Target, peptide methionine sulfoxide reductase MsrB: MSNDLKNMSESYWKEKLTPEQYQVCRLKGTERPFTGELYYNHKEGTYQCVACGEPLFYSDNKYDSGCGWPSFDDPVNKSNVEFHEDNSHGMHRVEVTCKNCGSHLGHVFDDGPRDTTGQRYCINSVSLKFQPKDQK

Starting binder, a 74-residue minibinder: SEERQRRRVQRLIDELRESFKRMFRSVDDEKEERLFEVHDKHDDLSNKFKNGELTPEEAYSKLEEVRRLLKAVQ

A model of the two together, with the target as the first chain:
């Protein structure tokens, strides 16, 4: 039962996810900035991994960085995500993935708000689903 | 004054952001990668400016380069 999601085939994920979700979450594509629904979301609640439902970010940690993707200064728990070095496209970045299922989420940077964590998690809107506070 | 210079930089940041919003709606697949690259430069500079890592003069000069690069994508 435990860690079964990381052992699932890519065909399992192709069936479970929409093509756009699969392209981002499994093939590590990046949505175009300013196009994601959750970039504009200001409601209170929890952002979950779209693939597996793991809670990843609270709305309390969301802020407008202006980057064009949902931005957070901290996850609900750092143990819910994994970090990987990413040297693609001639840049050094740190990839963030969901620890529970391995789905690609986005990247984290050290240029976040200095009065909180100093970190900026820029997360693809398509990799998240939003659970409003008090939704039944 | 420095306050005036900072407002000028912020206006340029905002102007370029609006250009990115428009361009990402219509950019060809051939040009998309270049547009991402220029957007990444703008984003990095915007955050450094907010964090006080660039003077207004440094920021303005670098953002004008971003504007030139953005025109070249078109």
């Amino acid at each position: 039962m435990s860690n079964d999601l990381k052992n699932m085939s890519e065909s399992y994920w192709k069936e479970k996810l929409t093509p756009e979700q699969y392209q981002v979450c499994r093939l590590k594509g990046t949505e175009r900035p300013f196009t994601g629904e959750l970039y504009y979301n200001h409601k209170e609640g929890t952002y979950q991994c779209v693939a597996c439902g793991e809670p990843l970010f609270y709305s309390d940690n969301k802020y407008d960085s202006g980057c064009g993707w949902p931005s957070f200064d901290d996850p609900v728990n750092k143990s819910n995500v994994e970090f990987h070095e990413d040297n693609s496209h001639g840049m050094h970045r740190v990839e963030v993935t969901c620890k529970n299922c391995g789905s690609h989420l986005g990247h984290v940077f050290d240029d976040g708000p200095r009065d909180t964590t100093g970190q900026r998690y820029c997360i693809n809107s398509v990799s998240l689903k939003f659970q409003p506070k008090d939704q039944k | 004054s420095e306050e005036r210079q900072r407002r000028r930089v912020q206006r340029l940041i905002d102007e370029l952001r609006e250009s990115f919003k428009r361009m990402f709606r219509s950019v060809d697949d051939e040009k998309e990668e270049r547009l991402f690259e220029v957007h990444d430069k703008h984003d990095d500079l915007s955050n450094k400016f907010k964090n006080g890592e660039l003077t207004p003069e440094e920021a303005y000069s670098k953002l004008e380069e971003v504007r030139r690069l953005l025109k070249a994508v078109q």

The site on the target is mostly loops, including Thr30 to Phe34, Ser65 to Trp69, the stretch around His89, and Asp111 to Arg114, with Arg120 on a strand. The binder faces it with its first two helices and the loops that follow them. Every structure and binding effect here comes from computation, and none has been measured. Each variant mutates the template, meaning the best binder so far, and is compared with it.

Hypothetically, would p.Asp29Glu + p.Phe36Tyr make the binder better or worse at binding?

Prediction: Worse. Both positions lie on helix 2. Glu29 loses the salt bridge that aspartate makes with target Arg32. Tyr36 stays against target Pro33 and Trp69, but trades packing with Thr30 and Arg32 for hydrogen bonds to the backbone of that loop. Either mutation could be responsible.

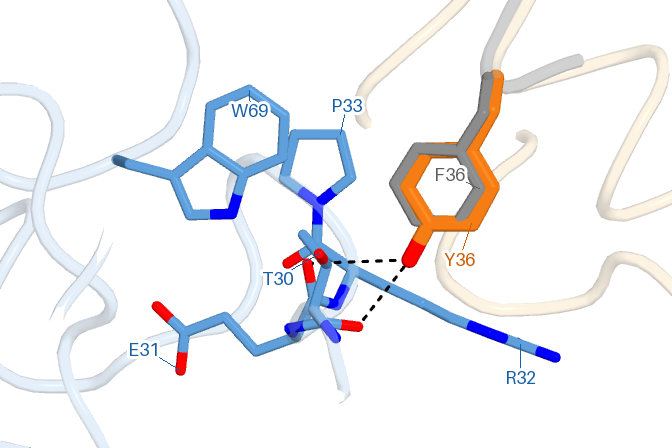
Position 36 in p.Phe36Tyr beside target Thr30 to Pro33 and Trp69, with the old side chain gray, the new one orange and target residues blue. Here and below, any dashes link polar atoms that lie close in one sampled model; the text follows the consensus of the predictions, so the two can differ.

Is complex formation favoured or disfavoured by p.Phe24Tyr?

Prediction: Disfavoured. This helix 1 residue keeps its backbone hydrogen bond to target Arg32, but its ring now rests only on Pro33. Binder Phe36 also loses contact with both, and binder Asp43 loses its salt bridge to target Arg120. The added hydroxyl seems to unsettle a close fit.

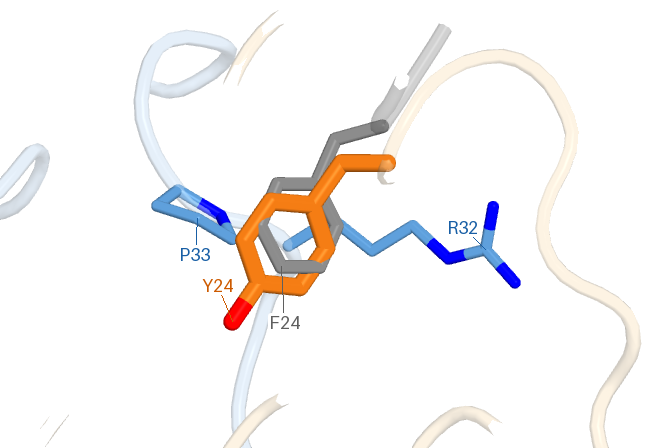
The mutation p.Phe24Tyr beside target Arg32 and Pro33.

Is p.Phe24Gln likely to strengthen binding?

Prediction: No, it probably weakens it greatly. No reliable bound arrangement emerges, so contacts cannot be compared. A flexible polar amide is presumably a poor substitute for a flat ring against target Arg32 and Pro33.

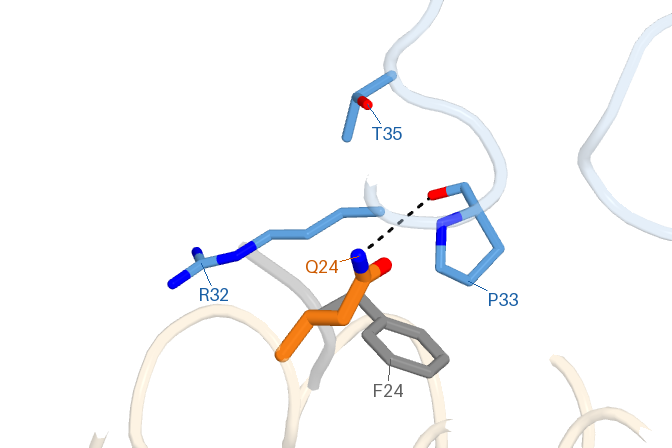
The mutation p.Phe24Gln with target Arg32, Pro33 and Thr35.

How should p.Asp40Tyr rank against the template in binding?

Prediction: Above it. Aspartate, on helix 2, only grazes target Met91, whereas tyrosine lies against both Met91 and Trp69. Binder His39 also gains contact with target Phe34. An aromatic ring probably suits these nonpolar neighbours better than a short, charged group does. Tyr40 joins the template.

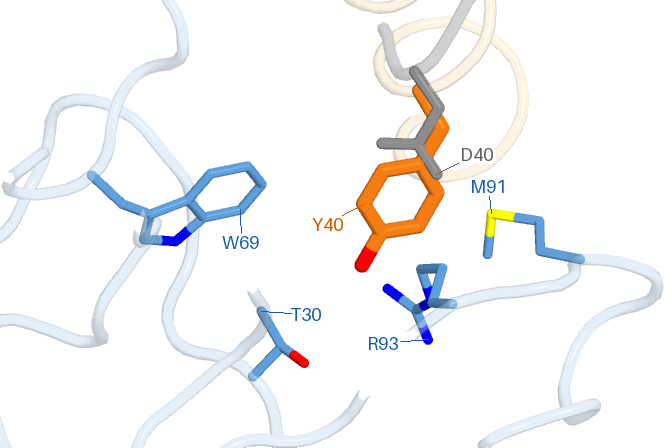
The mutation p.Asp40Tyr among target Thr30, Trp69, Met91 and Arg93.

Would p.His39Phe + p.Gly52Glu make for a better binder or a worse one?

Prediction: Worse. On helix 2, Phe39 retains histidine's contacts with target Pro33, Phe34 and Trp69, but cannot hydrogen-bond to the Cys67 backbone. Loop position 52 has no lasting contact in either form. The missing bond is a plausible cause, though replacing a loop glycine could also matter.

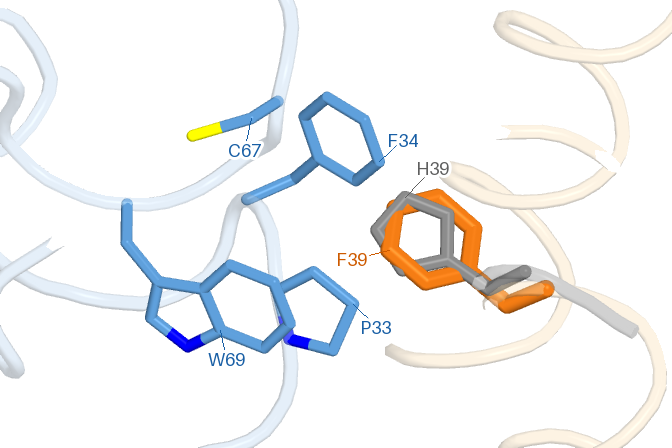
The mutation p.His39Phe with target Pro33, Phe34, Cys67 and Trp69.

Does p.Arg17Glu + p.Val27Ile favour or disfavour the complex?

Prediction: Strongly disfavoured. Arg17, on helix 1, touches target Phe34 and Gly66 and hydrogen-bonds to the Gly66 backbone. Glutamate keeps only the Phe34 contact. In the loop, Ile27 preserves valine's backbone bond to target Arg32. Losing arginine's reach and hydrogen-bond donors is the likelier explanation, but it is not tested alone.

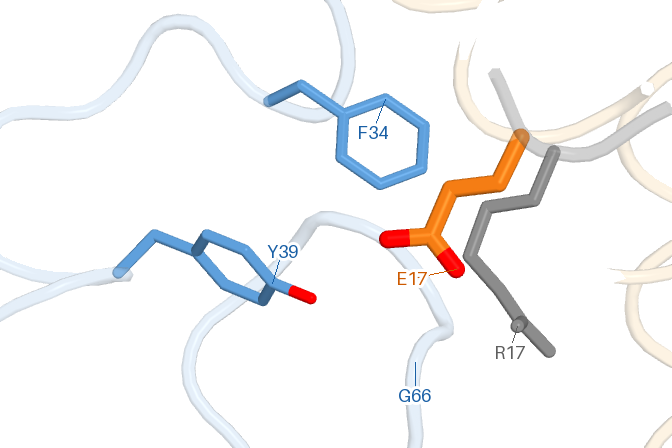
The mutation p.Arg17Glu near target Phe34, Tyr39 and Gly66.

Should p.Lys21Ile + p.Asn51Glu be expected to strengthen binding?

Prediction: No, it probably weakens it. Position 21, on helix 1, touches target Phe34 either way. At the end of helix 2, Glu51 gives up a backbone hydrogen bond to target Arg114 and sits against Asp111, where the like charges may repel.

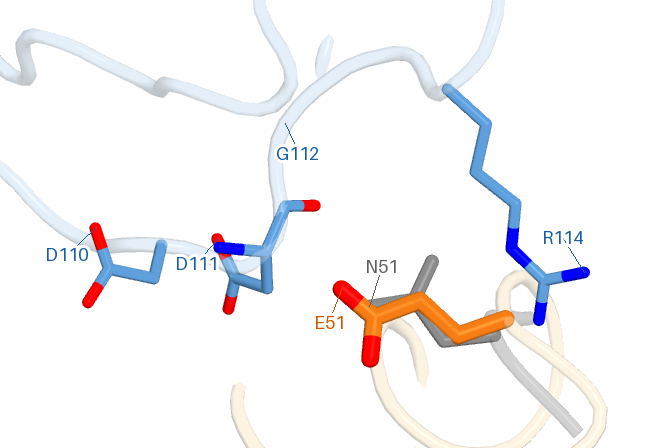
The mutation p.Asn51Glu beside target Asp110, Asp111, Gly112 and Arg114.

Where does p.Asn47Ser + p.Asn51Lys stand relative to the template?

Prediction: About level. On helix 2, Ser47 adds a hydrogen bond to target Asp111, and Lys51 exchanges the bond to Arg114 for a salt bridge with Asp110. However, binder Phe36 and Tyr40 both lose contact with target Trp69. Gains and losses may cancel, and the template stays unchanged.

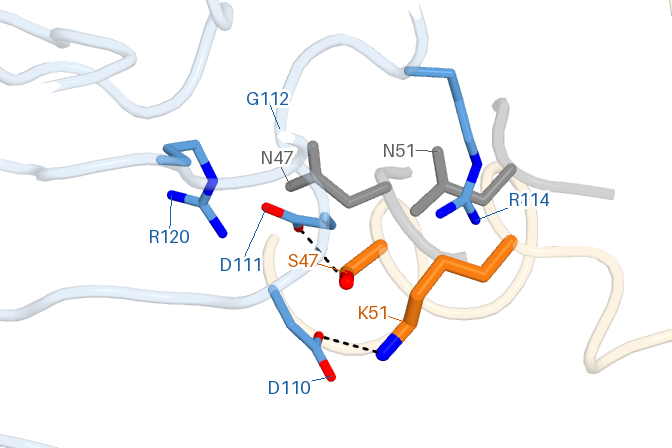
The mutations p.Asn47Ser + p.Asn51Lys near target Asp110, Asp111, Arg114 and Arg120.

Hypothetically, would a binder carrying p.His39Met be worse at holding the target, or better?

Prediction: Much worse. Methionine still touches target Pro33, Phe34 and Trp69, but the hydrogen bond to the Cys67 backbone disappears, as does binder Asp43's salt bridge with target Arg120. This single mutation suggests that filling the space is not enough, and that histidine's polar ring helps position the helix.

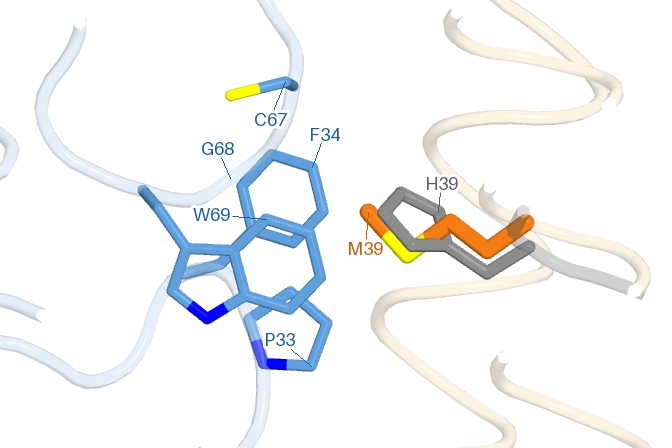
The mutation p.His39Met with target Pro33, Phe34, Cys67 and Trp69.

Is complex formation favoured or disfavoured by p.Lys21Ala?

Prediction: Neither; it is essentially unaffected. Even alanine reaches target Phe34, so lysine's length and charge appear dispensable. The template keeps Lys21.

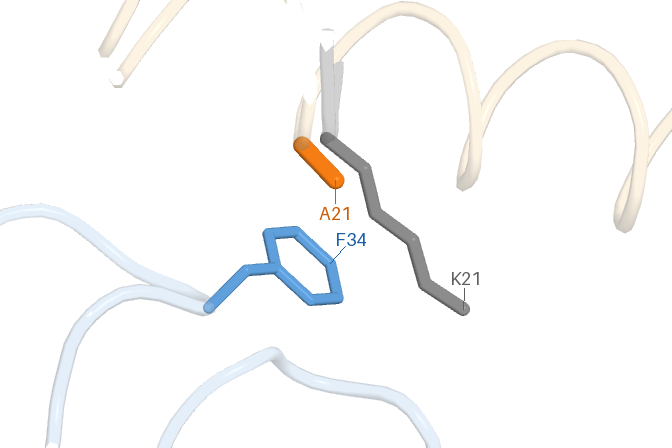
The mutation p.Lys21Ala beside target Phe34.

Is p.Asn47His + p.Lys62Ala likely to strengthen binding?

Prediction: Yes, likely. Asn47 touches only target Asp111. Histidine adds contact with Ser65 and Arg120, hydrogen-bonding to the backbone of the first and also to the second. Position 62, on helix 3, stays clear of the target. A polar ring bridging these segments plausibly explains the gain, although Ala62 may contribute indirectly. Both are carried forward.

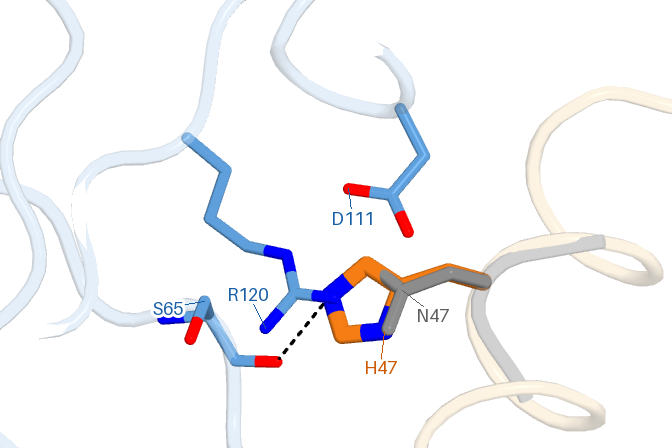
The mutation p.Asn47His among target Ser65, Asp111 and Arg120.

How should p.Phe36Thr rank against the template?

Prediction: Far below it. Phenylalanine spans target Thr30, Arg32, Pro33 and Trp69, while threonine holds on to none of them. Binder His47 also loses its grip on target Ser65. Removing the large ring probably leaves a gap at the centre of the interface.

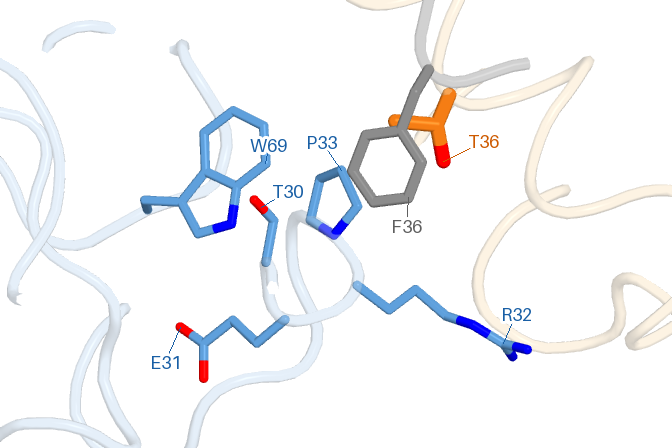
The mutation p.Phe36Thr with target Thr30 to Pro33 and Trp69.

Would p.Glu32Leu + p.Asn51Lys make the binder better or worse?

Prediction: Worse. Binder Leu32, on helix 2, still touches target Arg32 but cannot form glutamate's salt bridge, and binder Phe36 loses that arginine too. Lys51 pairs with target Asp110 and bonds to Arg114, replacing a hydrogen bond to the Asp111 backbone. Since Lys51 was tolerated in an earlier pairing, suspicion falls on Leu32, without proof.

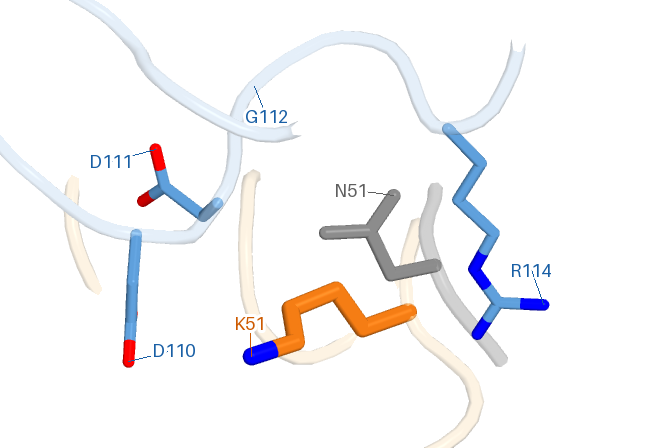
The mutation p.Asn51Lys beside target Asp110, Asp111, Gly112 and Arg114.

Does p.Asp28Glu + p.Glu65Asp favour or disfavour the complex?

Prediction: Neither, to any clear degree. Binder positions 28, in a loop, and 65, on helix 3, make no persistent contact before or after, and both keep their charge. Neither mutation is retained.

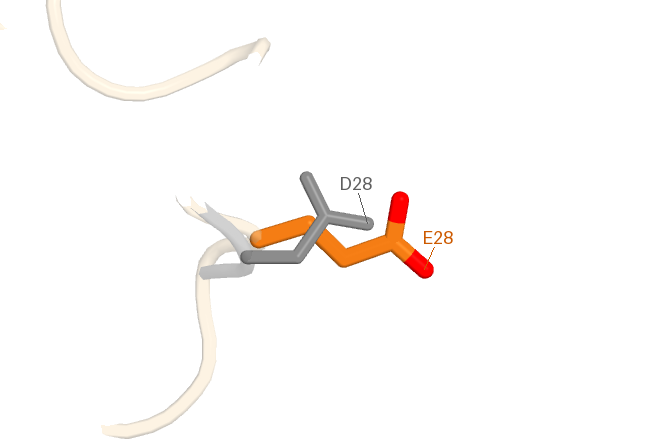
The mutation p.Asp28Glu, with no target residue near enough to be drawn.

Should p.Glu37Leu + p.His42Trp be expected to strengthen binding?

Prediction: Yes, likely. Neither original helix 2 residue engages the target consistently. Leu37 now rests against target His89, and Trp42 just brushes Phe34, Gly66 and Cys67. Binder Phe36 gains target Glu31, though a few contacts lapse, including binder His47's hydrogen bond to target Arg120. Extra nonpolar coverage may explain the gain, but the credit cannot be divided. Both enter the template.

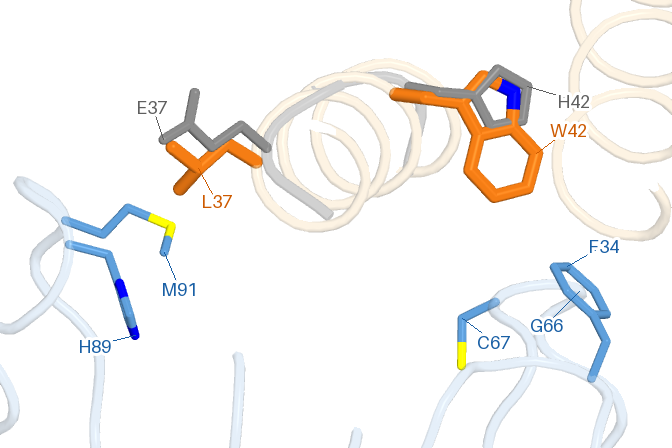
The mutations p.Glu37Leu + p.His42Trp with target Phe34, Gly66, Cys67, His89 and Met91.

Where does p.His39Phe + p.Asn51Glu stand relative to the template?

Prediction: Far below it. Phe39 picks up target Phe34 but again lacks the bond to Cys67. Glu51 bonds through its backbone to target Arg114, but loses the hydrogen bond to Asp111 and places a negative charge beside it. Both changes may contribute.

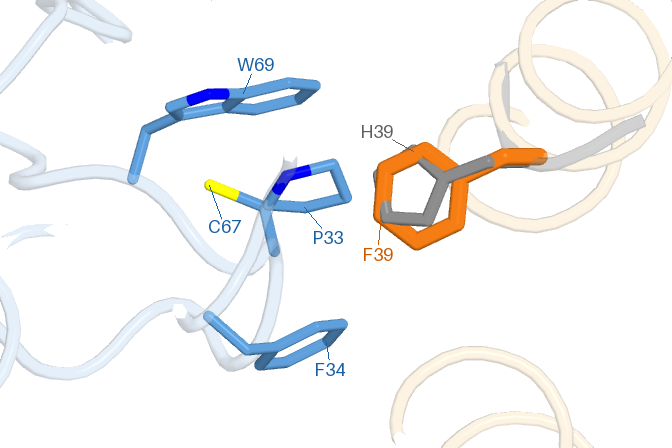
The mutation p.His39Phe beside target Pro33, Phe34, Cys67 and Trp69.

Hypothetically, would p.Tyr40Gln + p.His47Val leave the binder with a worse grip on the target or a better one?

Prediction: Much worse. Gln40 keeps target Met91 but loses Trp69. Val47 keeps target Asp111 but loses Arg120 and the hydrogen bond to Ser65. Each ring seems to link parts of the target that its replacement cannot span.

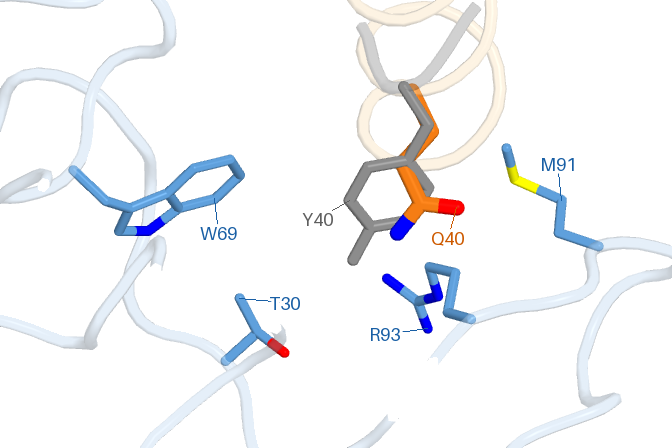
The mutation p.Tyr40Gln among target Thr30, Trp69, Met91 and Arg93.

Is complex formation favoured or disfavoured by p.Tyr40Asp + p.Asn51Lys?

Prediction: Disfavoured. Asp40 loses target Trp69 and only skims Met91. Lys51 touches target Asp111 and bonds to Arg114, with no salt bridge this time. Binder His47 regains its bond to target Arg120, yet the decline fits the earlier advantage of tyrosine over aspartate.

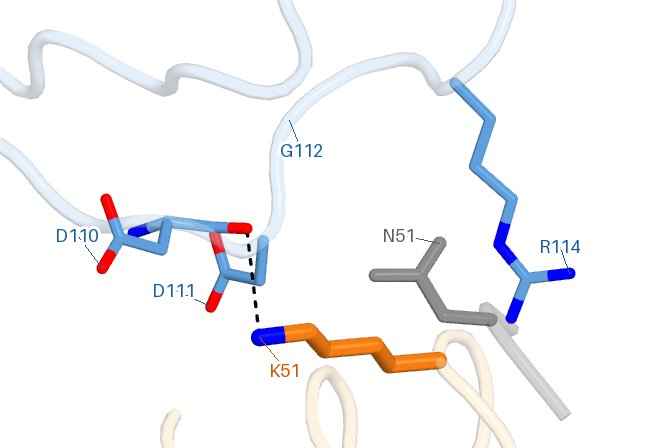
The mutation p.Asn51Lys near target Asp110, Asp111, Gly112 and Arg114.

The best design overall carries p.Glu37Leu + p.Asp40Tyr + p.His42Trp + p.Asn47His + p.Lys62Ala. It is predicted to bind far better than the starting binder, and its modelled interface is a confident one.

Final binder: SEERQRRRVQRLIDELRESFKRMFRSVDDEKEERLFLVHYKWDDLSHKFKNGELTPEEAYSALEEVRRLLKAVQ

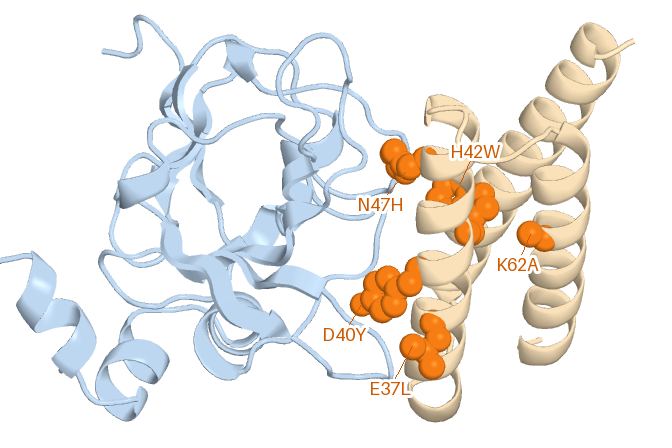
The final complex, with the target pale blue, the binder pale orange and side chains that differ from the start as orange spheres.

For this target, the predictions favour a core of binder rings: Phe24 and Phe36 against the target's Arg32 and Pro33, Tyr40 across its Trp69 and Met91, and His39 hydrogen-bonded to its Cys67 backbone. Single mutations support Phe24, Phe36, His39 and Tyr40. Paired mutations suggest, less firmly, His47 between target Ser65 and Arg120, nonpolar bulk at binder positions 37 and 42, Arg17 reaching target Gly66, and binder acids at 29 and 32 near target Arg32.

The predictions argue against tyrosine or glutamine at binder position 24, a small residue at 36, a side chain unable to make histidine's hydrogen bond at 39, and probably a negative charge at 51 beside target Asp111. Binder position 21 appears to tolerate alanine, and positions 28 and 65 a swap of one acid for the other.